# Side-chain swaps in a minibinder against an HxlR-type protein

The target was the HTH hxlR-type domain-containing protein from Thermogymnomonas acidicola.

Target sequence: MRGSREKSCYVEFEGTQVCIDPFLPGLRVLGLKYSAQILILLGKDIGIRNFNEISRDIPEAGRVLLASRLRDLEKQGLIERRAEGGHIQYSLTEKGRLVREALIRLIMVL

Starting binder: HMSPAEIEHMVGVFIDLVEEAEDEGQIREAIEDTVNHFLNAPDAFDKFIARLRQTPYAHLAGRFEKRAREKRQ

Computed backbone of the complex, before any changes:
Amino acid sequence: MRGSREKSCYVEFEGTQVCIDPFLPGLRVLGLKYSAQILILLGKDIGIRNFNEISRDIPEAGRVLLASRLRDLEKQGLIERRAEGGHIQYSLTEKGRLVREALIRLIMVL
Amino acid sequence: HMSPAEIEHMVGVFIDLVEEAEDEGQIREAIEDTVNHFLNAPDAFDKFIARLRQTPYAHLAGRFEKRAREKRQ
Repeated sequence: MRGSREKSCYVEFEGTQVCIDPFLPGLRVLGLKYSAQILILLGKDIGIRNFNEISRDIPEAGRVLLASRLRDLEKQGLIERRAEGGHIQYSLTEKGRLVREALIRLIMVL
Repeated sequence: HMSPAEIEHMVGVFIDLVEEAEDEGQIREAIEDTVNHFLNAPDAFDKFIARLRQTPYAHLAGRFEKRAREKRQ
């Protein structure tokens, strides 16, 4: 709910108050199928992938769902799209790199 | 089930798939998968088609409608 701040959503973490809003769009998108896997993949090597490269590296994902997730991540500012030479290239934003690092640490303890 | 924003999203998804397709087989697959996405939402499918007709890929709308008819049989 979200034209206003709700203090009841706050938890303290390392001296900082963090609001855990279940309707935070970025958090919701991270919970969708393949979001974390895409972000982790895009941080490897040179950090730029076209759609077909991502599709080959996540072969269990159908192409529609994968393309849908990439647009979700872009809307949240986690990846960026550039159309070069008639092909879409994907890379992490600065925000996306930070989220990727957190996801890797999370995965290491699961 | 689907909001207008979700329909806009799926138009963009389909356009991405067509633009990235390496051959006709991938275009056919994109149409198939997209029709399947709308199987339980015929009103949303009609709106998707209407929006697709307002894009440079309007010529593909007939292929969607043909495929959807085939699946209803």

All structures and binding outcomes described here were predicted by computation, and none came from an assay.

## Round 1: H37Y/D46E

Swapping H37Y in the binder's second helix and D46E in its third left predicted affinity about the same. Neither position held a steady contact with the target before or after, so the larger ring and the longer acid had no evident partner. The starting design remained the current lead.

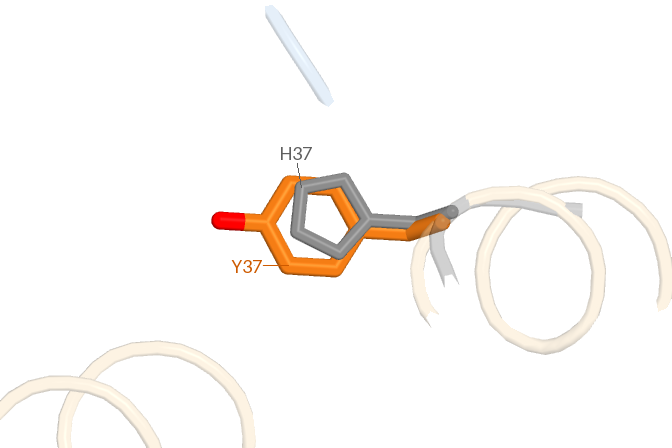
H37Y, with no target residue near enough to draw; close-ups show the old side chain in gray, the new one in orange and any target residues in blue. Dashes in these pictures mark polar contacts in a single prediction; a bond that most other predictions lack is treated as absent in the text.

## Round 2: E20Y/D23N

The pair E20Y/D23N, in the first helix and the following loop, came out ahead in the prediction. Binder E20 had rested against target F51, with a hydrogen bond to H87 and a backbone hydrogen bond to N52. Y20 gave up those bonds, but packed against target F51, I88 and Y90 and hydrogen-bonded to Y90.

A tyrosine ring suits such an aromatic and aliphatic patch. Since binder position 23 had no lasting contact in either form, the broader packing was the likelier cause, although the swaps were not tested separately. Both were carried forward.

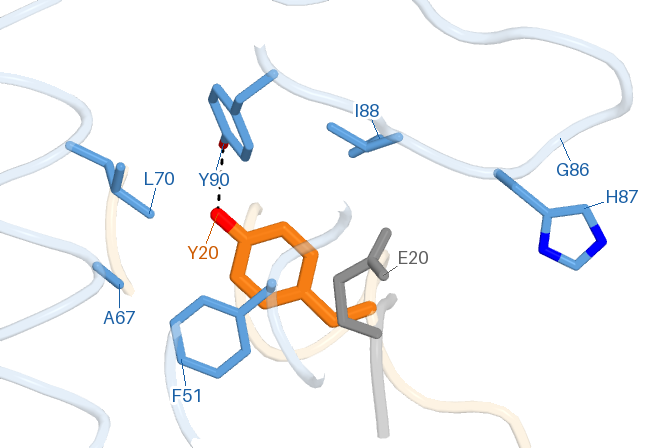
E20Y among target residues including F51, H87, I88 and Y90.

## Round 3: K47L

K47L, in the third helix, made no appreciable difference to predicted affinity. Neither the lysine nor the leucine engaged the target. Elsewhere, binder H9 picked up packing against target R71, without apparent benefit. The swap was not kept.

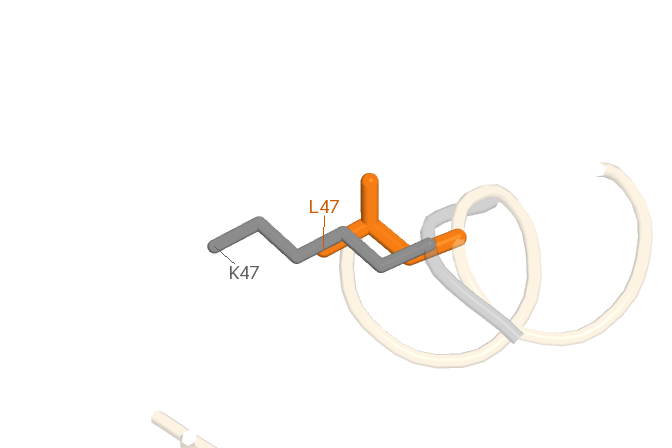
K47L, with no target residue within drawing distance.

## Round 4: V13I/L17R

With V13I/L17R in the first helix, the design was far less likely to bind, by the model. Binder V13 had packed against target V64, A67 and S68, and binder L17 against target F51, R63, V64 and A67. The variant could not be placed on the target with confidence, so its contacts were unknown.

Arginine would bring a long, positive side chain into a largely nonpolar site beside target R63, and isoleucine might crowd the target helix. Either could have contributed, and both were discarded.

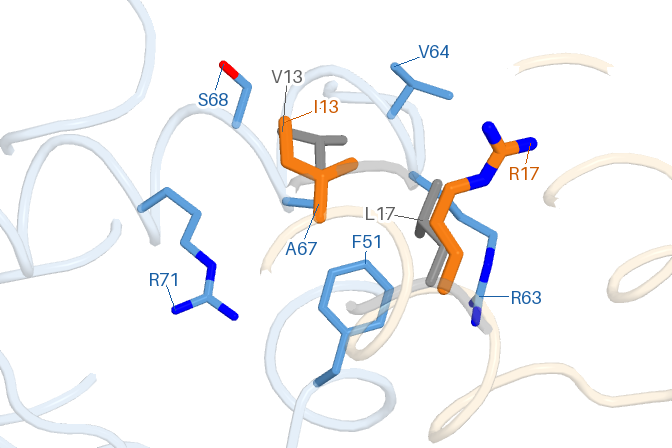
V13I/L17R with target F51, R63, V64, A67, S68 and R71.

## Round 5: Y20D/H37Y

Predicted affinity increased with Y20D/H37Y, in the first and second helices. Binder D20 kept the tyrosine's contacts with target F51, I88 and Y90, including the hydrogen bond to Y90, and added a salt bridge to target R81. Binder Y37 packed against target V64, which H37 had only grazed. Binder H9, V13 and D16 also gained packing against target R71.

The short acid appeared to suit a patch bordered by an arginine and a tyrosine hydroxyl. H37Y had brought no gain in round 1, which pointed toward D20, but that test had a different background and companion swap. Both swaps entered the current lead.

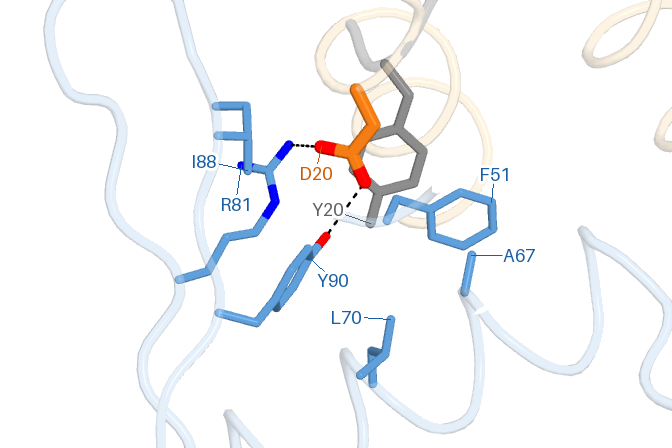
Y20D among target residues including F51, R81, I88 and Y90.

## Round 6: D16S/E22D

D16S/E22D, in the first helix and the adjoining loop, finished level with the current lead in the prediction. Binder D16 had formed salt bridges with target R71 and R81, whereas S16 scarcely reached either. Binder D22 preserved the hydrogen bond to target N52, and binder H9 lost its packing against target S68 and R71.

D16 had also sat near the like charge of target E74, so relief of that repulsion may have offset the lost bridges. Neither swap was retained.

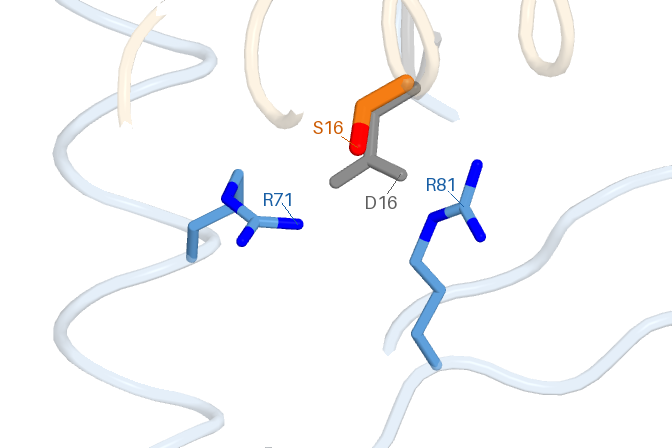
D16S beside target R71 and R81.

## Round 7: Q26D

Predicted affinity held steady after Q26D in the second helix. The aspartate hydrogen-bonded to target N52 as the glutamine had, suggesting that a shorter polar group could do the same job. Binder H9 lost its packing against target S68 at no evident cost. The current lead kept Q26.

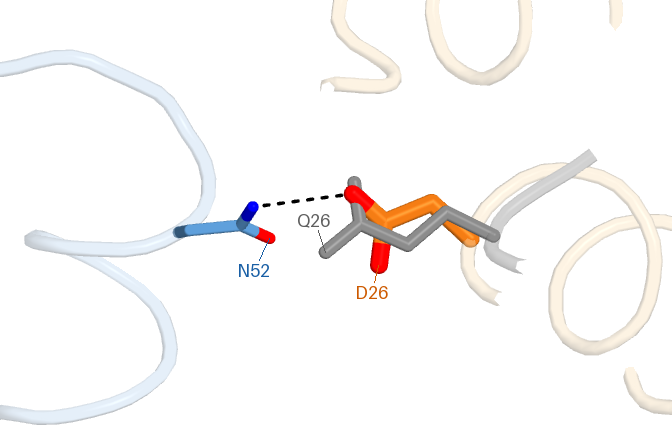
Q26D beside target N52.

## Round 8: E70A

The fourth-helix swap E70A produced neither a predicted gain nor a loss. This position had no stable contact with the target as glutamate or alanine, so removing the charge took nothing from the interface. The swap was set aside.

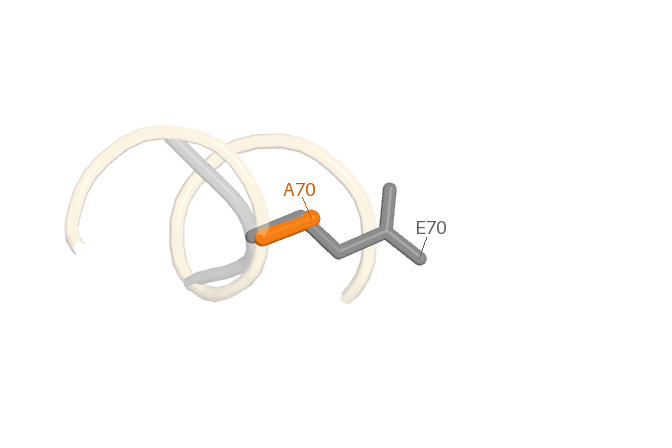
E70A, with no target residue close enough to appear.

## Round 9: Y57H

Y57H, in a binder loop, was expected to enhance affinity. Neither residue made steady contact with the target, so local contacts did not explain the result.

The differences lay around target V64, where binder F14 and D33 gained packing while binder V13 and Y37 lost it. The swap may have acted indirectly, by altering how the helices sat against the target. It was carried into the current lead.

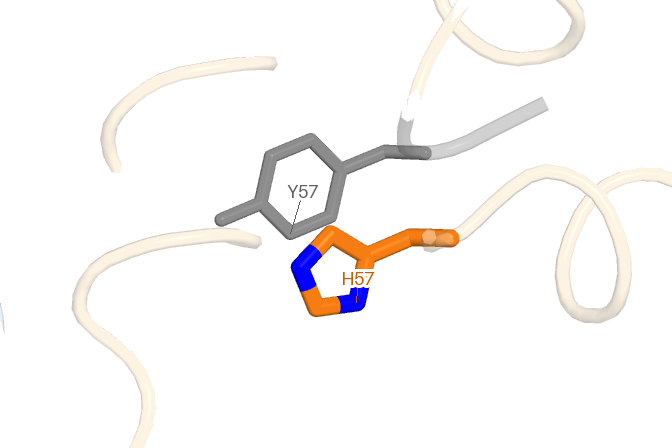
Y57H, with the old binder laid onto the new pose and no target residue near enough to draw.

## Round 10: D20N

D20N, in the first helix, gave a predicted loss. Asparagine is close to aspartate in size but has no charge. Binder N20 still touched target F51 and made a backbone hydrogen bond to N52, but it lost the salt bridge to R81, the packing against I88 and Y90, and the hydrogen bond to Y90.

Target R81 also lost its salt bridge with binder E19 and its packing with binder D16. New contacts, including a hydrogen bond from binder Q26 to target R63, did not compensate. This single swap suggested that the charge helped hold a short side chain in the patch and supported its neighbors. D20 stayed.

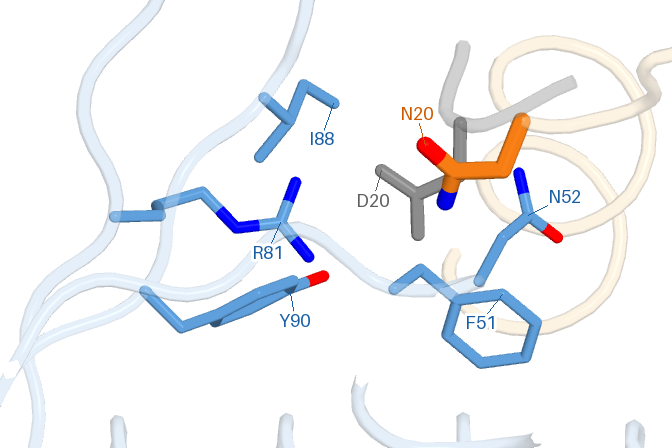
D20N with target F51, N52, R81, I88 and Y90.

## Round 11: G12L/L17T

Predicted affinity decreased sharply with G12L/L17T in the first helix. Binder G12 had only brushed target R71, while binder L17 had lain against target F51, R63, V64 and A67. No reliable bound arrangement emerged for the variant.

Leucine at position 12 may have lacked room beside target R71. Threonine at 17 offers less nonpolar surface than leucine and is less favorable in a helix. As in round 4, L17 had changed alongside another residue, so its share of the loss was uncertain. The pair was dropped.

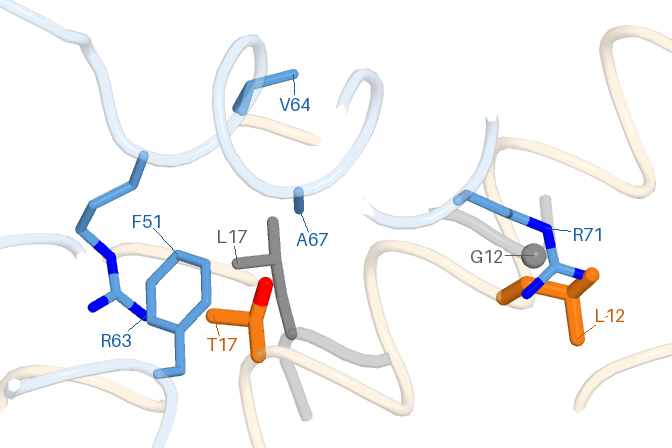
G12L/L17T laid onto the earlier design's pose, with target F51, R63, V64, A67 and R71.

## Round 12: E29Y

By the model, the second-helix variant E29Y was about as likely to bind as the current lead. Binder E29 had both packed against target R63 and formed a salt bridge with it. Y29 kept only the packing, while binder G12 gained a backbone hydrogen bond to target R71. An aromatic ring can lie favorably against arginine, which may have made up for the charge pair. The swap was not adopted.

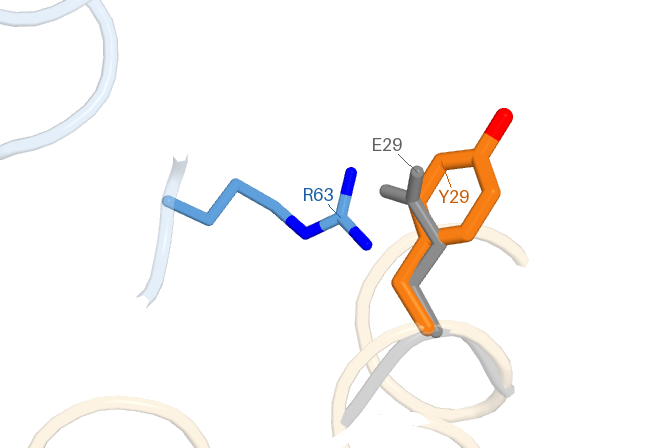
E29Y beside target R63.

## Round 13: D20L/E29Q

D20L/E29Q, spanning the first two helices, came out behind in the prediction. Binder L20 packed against target F51 and I88, but lost Y90 and the salt bridge to R81. Binder Q29 no longer held target R63, although binder Q26 gained packing there.

As with D20N, binder D16 lost its packing against target R81, E19 its salt bridge to that arginine, and E22 its hydrogen bond to target N50. The repeated pattern suggested that nonpolar packing alone could not replace the aspartate, though E29Q may have added to the loss. The current lead was unchanged.

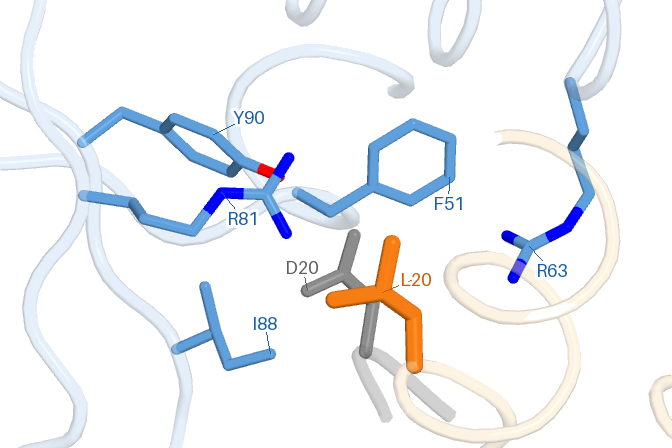
D20L with target F51, R63, R81, I88 and Y90.

## Round 14: E19W

The first-helix swap E19W was expected to reduce affinity. Binder E19 had formed a salt bridge with target R81. W19 instead lay against target G86 and H87 and hydrogen-bonded to the G86 backbone.

Binder D20, although unchanged, lost its salt bridge to target R81 and its hydrogen bond to Y90. The bulky ring seemed to win its contacts at the expense of a more useful polar network. E19 was retained.

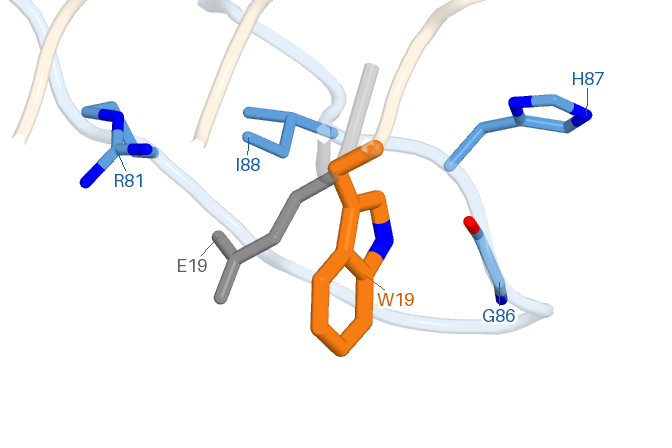
E19W with target R81, G86, H87 and I88.

## Round 15: V13Y/D20V

A large predicted loss followed V13Y/D20V, both in the first helix. Binder V13 had fitted against target A67, S68 and R71, and binder D20 had linked target R81 with the patch around Y90. The variant's placement was too uncertain to assign contacts.

Tyrosine was plausibly too large for the valine's site, and valine at position 20 could supply neither a salt bridge nor a side-chain hydrogen bond. The effects could not be separated, and neither swap was kept.

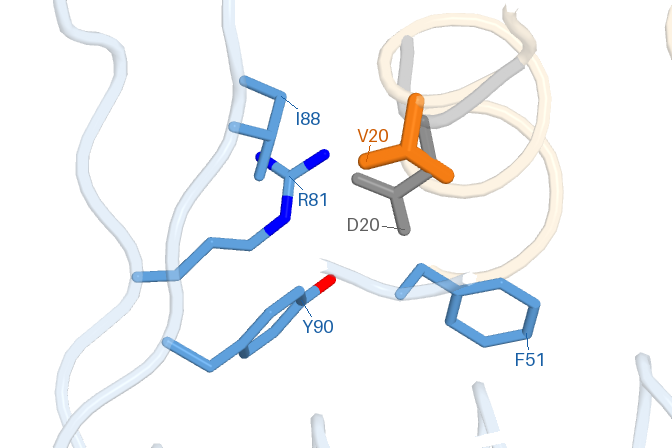
D20V laid onto the earlier design's pose, with target F51, R81, I88 and Y90.

## Round 16: E22K/Q26N

E22K/Q26N, in the loop and the start of the second helix, left predicted affinity essentially unchanged. Binder E22 had hydrogen-bonded to target N50 and N52, whereas K22 packed against N50 and hydrogen-bonded to H87. Binder N26 preserved the bond to target N52. Binder L17 lost packing against target R63 and V64, as did binder H9 against target S68.

The charge reversal may have been tolerated because the nearby asparagines and histidine can both donate and accept hydrogen bonds. The pair was not carried forward.

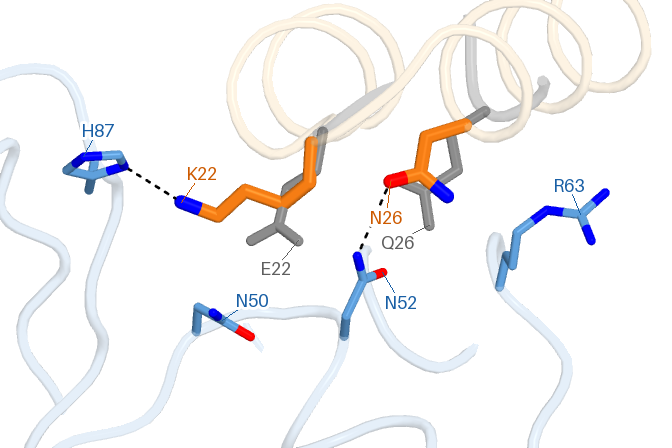
E22K/Q26N with target N50, N52, R63 and H87.

## The final design

The best design was the lead from round 9, which differed from the start by E20D/D23N/H37Y/Y57H. It came out far ahead of the starting binder in the prediction, and its interface was modelled with confidence.

Final binder: HMSPAEIEHMVGVFIDLVEDAENEGQIREAIEDTVNYFLNAPDAFDKFIARLRQTPHAHLAGRFEKRAREKRQ

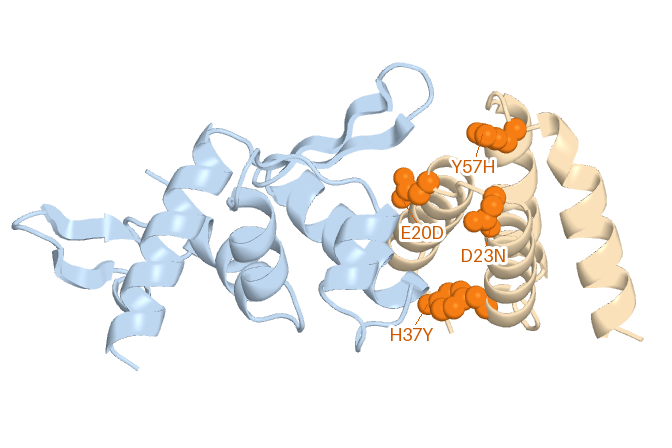
The whole final complex, with the target in pale blue, the binder in pale orange and the side chains that differ from the start as orange spheres.

## What this target wants from a binder

The predictions favored an interface carried mainly by the binder's first helix. Its nonpolar face placed a compact V13 against target A67, S68 and R71, F14 against target V64, and L17 against target F51, R63, V64 and A67. Binder H9 added a hydrogen bond to target S68. Every variant that altered binder G12, V13 or L17 suffered a large predicted loss, though always through paired swaps. The cautious reading was to avoid extra bulk at 12 and 13, and charged or small polar residues at 17.

At binder position 20, the predictions favored aspartate, which reached target R81 and Y90 while packing against F51 and I88. Tyrosine covered the same patch without the salt bridge, and designs with asparagine, leucine or valine fell behind the aspartate lead. Glutamate at 19, also paired with target R81, was preferred to tryptophan.

Other salt bridges appeared less important, since those of binder D16 and E29 could be given up with little predicted change. Binder positions 22 and 26, near target N50 and N52, accepted the other polar side chains tried. Swaps without target contacts were mostly neutral, but Y57H showed that such a position could still raise predicted affinity.